A tryptophan set among lysines in a loop is the most distinctive residue of the site considered here on the putative endopeptidase Spr from Cytophagales. An 80-residue minibinder was altered against this site, one substitution at a time. All structures and binding effects were computed rather than measured, and may be mistaken.

Target sequence: MLFASCSSQRVARTATPQKQATAKAPREAASPKAEKAEKAEVVISTARAYLGTPYRYGGTDRKGIDCSGLLLCSFREADIKLPRTSAEQSSYGKAVSIYELRPGDLVFFSAKKWKGKVSHAGLVTEVRGKDEILFIHSSTSKGVVESNLLSPYYRNIFVKARRPF

Starting design: SPEEEFKELMKQLRELQQKLVKLFHRFEDAGRDPEKFELLLIEVAYLMREVDVKMARGEGEDAIEEIRREIEEIKQNVPQ

Computed backbone of the complex, before any changes:
């Protein structure tokens, strides 16, 4: 999948033909659960295409991207328009607890939790069990990388999670 | 003017960001724990957003002084 910037077009999908001669329901109608799983795949694969992209404050492309820019660009490919800032993104969608996280959920952090203001964000890519939840984010020091939410460092600054679909 | 002062704060934040990234990599290369620099970098990025928001709102000296204090706090917390 080629992603040059937030302006990338959505990947076209091939329709599945319906093939029943008698009075029957369509065989391959997508369920709401299957549609959500497909959206999660699109968003995560889009974000992973940015791996190694350097951090840039206000950035939204392969030359540099910030934390909320990564999420905004990735969700655009699933026809979801997120707000521009991580603080605004932290109010989008359904609230979920850290114990209910699944791929496609958003996770938010604060460098100073006692101020109560979101300052960083990422996208859950994989839940590997009780000790490891991977999320992708644009780190100022590392650029776009996947990190473990349950590491002491990220767990300590975690504030809340959201489910946009 | 307040706008000129906010732009000066943004310049200071960019310079601090660059310094902290260099220190992160120096610690990492030396086998020392660099993770405290990542926390400080998250604070710097937050303040850069605050400068933009407050400048766009036309806020004045109180906001500028608050951000100045936050920058100094970060500098005092830089690991040696």
């Amino acid at each position: 999948m080629l992603f040059a910037s937030c302006s990338s077009q959505r990947v076209a999908r091939t329709a599945t033909p319906q093939k029943q001669a008698t009075a029957k329901a369509p065989r391959e109608a997508a369920s709401p659960k299957a549609e959500k799983a497909e959206k999660a795949e699109v968003v995560i694969s889009t974000a992973r295409a940015y791996l190694g992209t350097p951090y840039r404050y206000g950035g939204t492309d392969r030359k540099g991207i910030d934390c909320s820019g990564l999420l905004l660009c990735s969700f655009r490919e699933a026809d979801i328009k997120l707000p521009r800032t991580s603080a605004e993104q932290s109010s989008y969608g359904k609230a979920v607890s850290i114990y209910e996280l699944r791929p496609g959920d958003l996770v938010f952090f604060s460098a100073k939790k006692w101020k109560g203001k979101v300052s960083h964000a990422g996208l859950v890519t994989e839940v590997r069990g009780k000790d490891e939840i991977l999320f992708i984010h644009s780190s100022t020091s590392k650029g776009v990388v996947e990190s473990n939410l349950l590491s002491p460092y990220y767990r300590n600054i975690f504030v809340k999670a959201r489910r946009p679909f | 003017s307040p706008e000129e002062e906010f732009k000066e704060l943004m310049k200071q934040l960019r310079e601090l960001q660059q310094k902290l990234v260099k220190l992160f990599h120096r610690f990492e290369d030396a086998g020392r724990d660099p993770e405290k620099f990542e926390l400080l970098l998250i604070e710097v990025a937050y303040l850069m957003r605050e400068v933009d928001v407050k400048m766009a709102r036309g806020e004045g000296e109180d906001a500028i002084e608050e951000i100045r204090r936050e920058i100094e706090e970060i500098k005092q917390n830089v690991p040696q």

The starting design had three helices. The first met the target's Thr140, Ser141 and Lys142, the second ran from the target's Tyr153 past His120 to Tyr57, and the third offered glutamates to the lysines flanking the target's Trp114.

## Variant 1: R49A

The predicted effect of R49A was strongly negative. In the binder's second helix, Arg49 had rested against the target's Tyr57 and Thr85 and formed a salt bridge with Asp66, despite the like charge of Arg84 nearby. With alanine, the binder could not be placed reliably, suggesting that the long side chain helped anchor it. The starting design was kept.

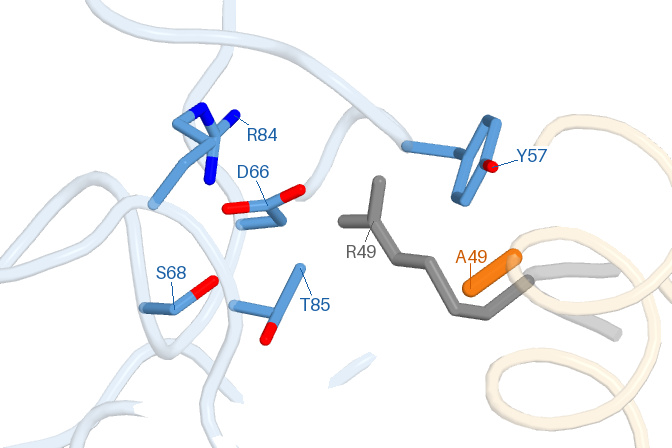
R49A, with the old side chain in gray, the new one in orange and the target's Tyr57, Asp66, Arg84 and Thr85 in blue. Throughout, dashed lines are the polar contacts of just the one model drawn; the text counts only contacts that most of the models share.

## Variant 2: I42L

I42L had a positive predicted effect. Midway along the second helix, isoleucine had touched the target's Ala111, Ser119 and His120, whereas leucine touched only Ala111 and His120. Added contact therefore did not explain the gain, though leucine, which branches farther from the backbone, may have suited the helix or the surface better. This variant became the working design.

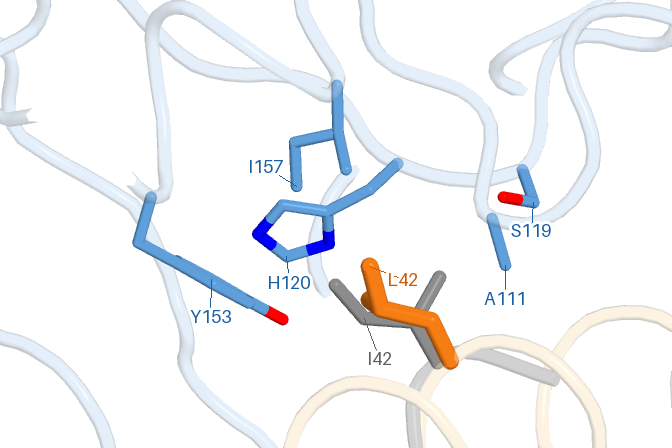
I42L beside the target's Ala111, Ser119 and His120.

## Variant 3: R49H

For R49H, the predicted effect was negative. Histidine retained a backbone hydrogen bond to the target's Tyr57 and contact with Thr85, but lost the packing against Tyr57 and the salt bridge to Asp66. Shorter and mostly uncharged, it probably replaced arginine only in part, and it was not adopted.

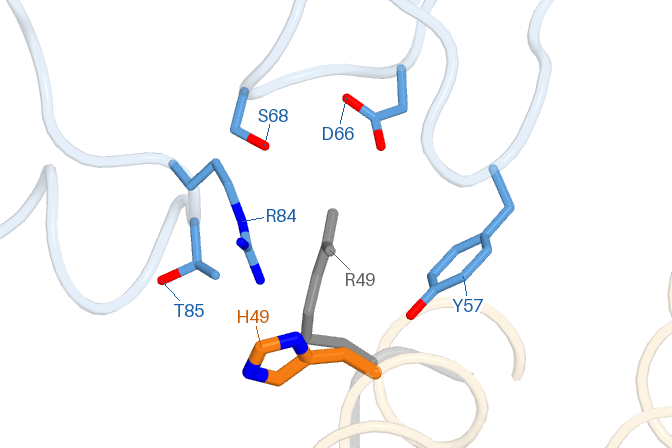
R49H with the target's Tyr57, Asp66 and Thr85.

## Variant 4: A45K

A45K was predicted to be essentially neutral. The binder's Ala45, in the second helix, had only grazed the target's Tyr55, Tyr57 and Thr140. Lysine lay against Tyr55 and His120 and made hydrogen bonds to His120 and the Ser119 backbone. Elsewhere, the binder gained contacts with the target's Ser110, Lys113 and Thr140, while its Leu42 lost His120. The cost of confining a flexible, charged side chain may have offset the gains. Alanine stayed.

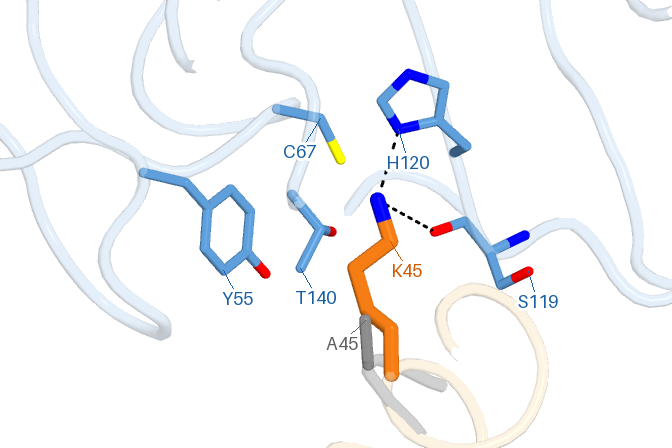
A45K among the target's Tyr55, Ser119, His120 and Thr140.

## Variant 5: E70N

With E70N, the predicted effect was positive. In the working design, Glu70 of the third helix made only glancing contact with the target's Lys112. Asparagine formed a hydrogen bond to Lys113 and settled against Trp114, while the binder's Val21 gained contact with the target's Thr140. A compact amide apparently fitted this loop better than a longer acid, despite the surrounding positive charge. The substitution joined I42L in the working design.

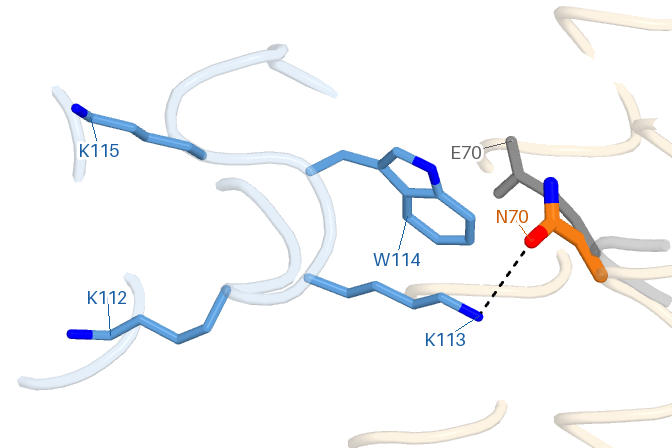
E70N at the target's Lys112, Lys113 and Trp114.

## Variant 6: E38D

E38D left predicted binding about the same. Both acids, at this position in the second helix, made a hydrogen bond to the target's Ser141 and leaned on Tyr153. The carboxylate seemed able to serve at either length, and glutamate was retained.

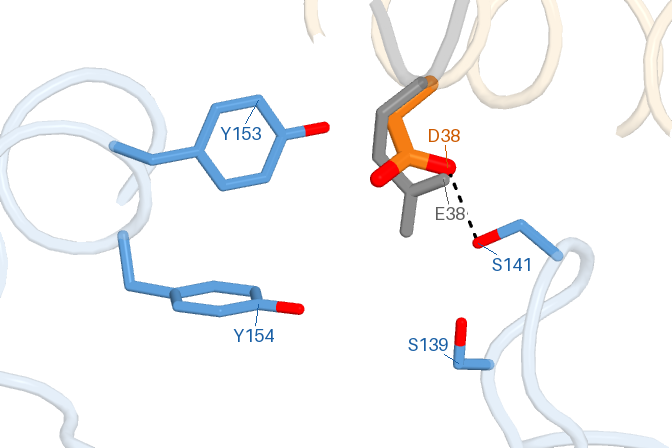
E38D near the target's Ser141 and Tyr153.

## Variant 7: L41V

L41V had a large negative predicted effect. Leucine and valine both contacted the target's Thr140 from the second helix, so the contacts did not account for the loss. Valine is shorter and less favorable in helices, and either property could have contributed. Leu41 remained.

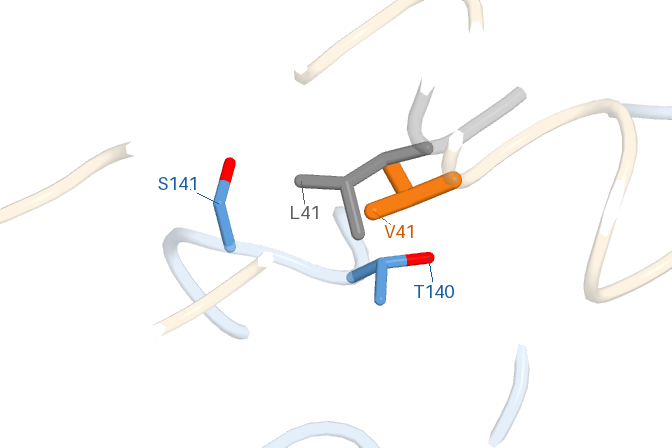
L41V facing the target's Thr140 and Ser141.

## Variant 8: E28D

The predicted effect of E28D was markedly negative. Glu28, in the binder's first helix, had formed a salt bridge with the target's Lys142, whereas the shorter aspartate found no lasting partner. The lost bridge was not necessarily the cause, since aspartate also tends to destabilize helices. The substitution was discarded.

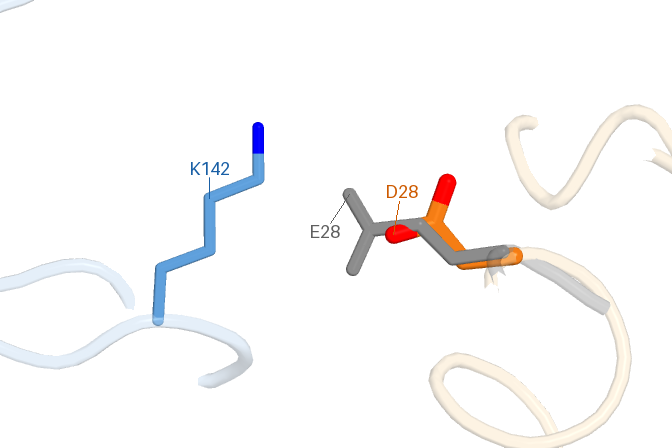
E28D opposite the target's Lys142.

## Variant 9: L42D

L42D produced a negative predicted effect. In the working design, Leu42 nestled among the target's Ser110, Ala111, Ser119, His120 and Ile157, but aspartate merely brushed Ser119 and His120. The binder's Val21 also lost the target's Thr140, and its Leu39 shifted from the target's Tyr153 to Ala111. This partly nonpolar patch probably favored a hydrophobic side chain over a short, charged one. Leucine was kept.

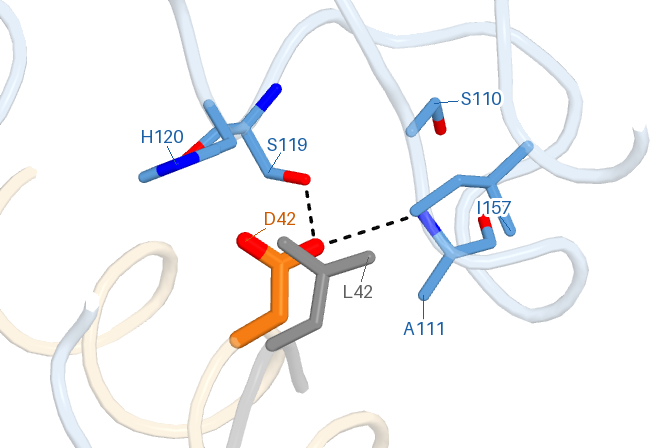
L42D with the target's Ser110, Ala111, Ser119, His120 and Ile157.

## Variant 10: E43L

For E43L, the effect was predicted to be negative. Glu43 of the second helix had lain along the target's Lys113 and Trp114. Leucine kept Trp114 but exchanged Lys113 for Ala111. The binder's Leu39 again moved from the target's Tyr153 to Ala111, and its Glu73 picked up Lys113. A long acid plausibly complemented the lysine-rich loop better, even without a direct salt bridge, and Glu43 stayed.

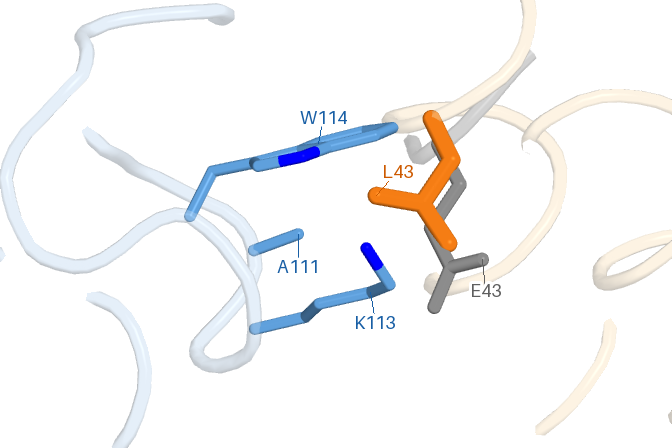
E43L alongside the target's Ala111, Lys113 and Trp114.

## Variant 11: R49V

R49V carried a strongly negative predicted effect. In this comparison, Arg49 showed only packing against the target's Thr85, and valine scarcely reached Thr85 or Tyr57. A new salt bridge between the binder's Glu43 and the target's Lys113 did not compensate. Since alanine and valine both fared very poorly, while histidine kept Thr85 and cost less, reach probably mattered here and not just charge. Arginine was preserved.

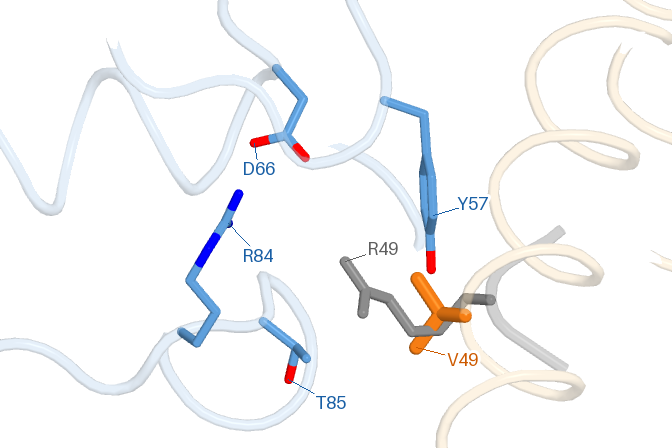
R49V with the target's Tyr57, Asp66 and Thr85.

## Variant 12: E28Y

The predicted effect of E28Y was negligible. Like aspartate, tyrosine gave up the salt bridge to the target's Lys142 and made no persistent contact in its place. The bridge thus appeared dispensable, and the penalty for aspartate more likely arose from something else, perhaps its effect on the binder's helix. The working design was unchanged.

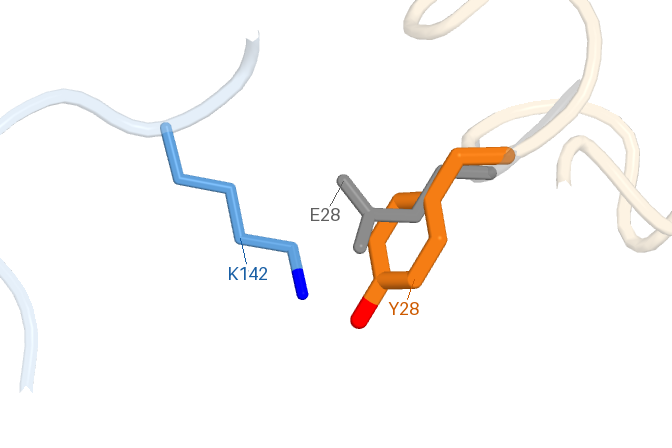
E28Y opposite the target's Lys142.

## Variant 13: E43V

E43V was predicted to have a large negative effect. Valine touched the target's Trp114 but not Lys113, and the binder's Val21 lost the target's Thr140. Both nonpolar replacements had therefore surrendered this position's contact with Lys113, and valine's short, branched shape may have added to the cost. The substitution was dropped.

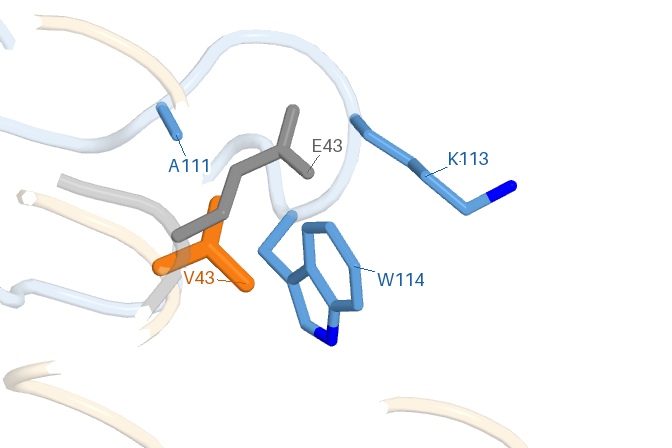
E43V alongside the target's Lys113 and Trp114.

## Variant 14: L39E

A positive predicted effect followed from L39E. Leu39, in the second helix, had rested on the target's Tyr153, whereas glutamate lay against Lys112. The binder's Gln17 also gained contact with the target's Tyr55, and its Leu41 with the target's Ser141. No salt bridge appeared at position 39, but an acid may have suited the basic loop and helped the binder seat more closely. L39E entered the working design.

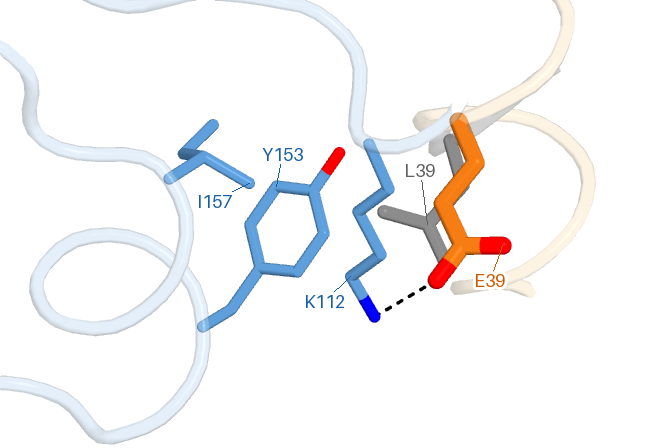
L39E with the target's Lys112, Tyr153 and Ile157.

## Variant 15: L47F

With L47F, the predicted effect was sharply negative. Both side chains contacted the target's Trp114 from the second helix, but with phenylalanine the binder's Asn70 lost its hydrogen bond to the target's Lys113. The bulkier ring may have disturbed the fit of the loop against the second and third helices. Leu47 was retained.

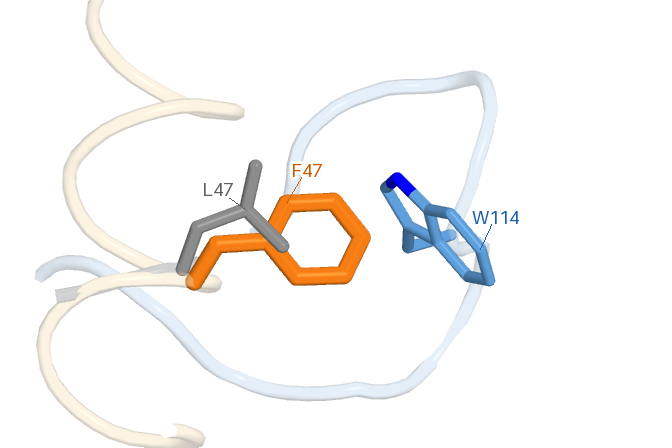
L47F against the target's Trp114.

## The final design

The best design combined I42L, E70N and L39E. It was predicted to bind far better than the starting design, and its interface was modelled with confidence.

Final design: SPEEEFKELMKQLRELQQKLVKLFHRFEDAGRDPEKFEELLLEVAYLMREVDVKMARGEGEDAIEEIRRNIEEIKQNVPQ

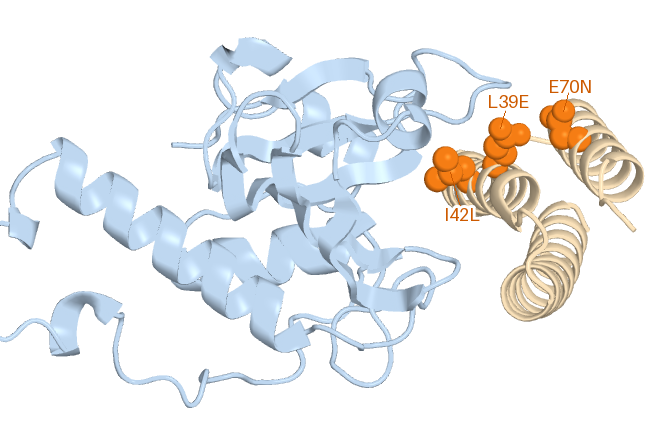
The final complex, with the target in pale blue, the binder in pale orange and the side chains that differ from the start as orange spheres.

The predictions favored an interface carried mainly by the binder's second helix. They preferred a long arginine at position 49, reaching the target's Tyr57, Asp66 and Thr85, and leucines at 41 against Thr140, at 42 against Ala111 and His120, and at 47 against Trp114. The target's lysine-rich loop was best met by glutamates at binder positions 39 and 43 and an asparagine at 70. Position 38 accepted either acid, position 45 gained nothing from lysine, and position 28 tolerated tyrosine.

The predictions disfavored shorter side chains at binder positions 41 and 49, aspartate at 28 or 42, nonpolar replacements at 43, and phenylalanine at 47. Overall, they favored side chains whose length, shape and polarity matched the local surface over those that simply added contacts.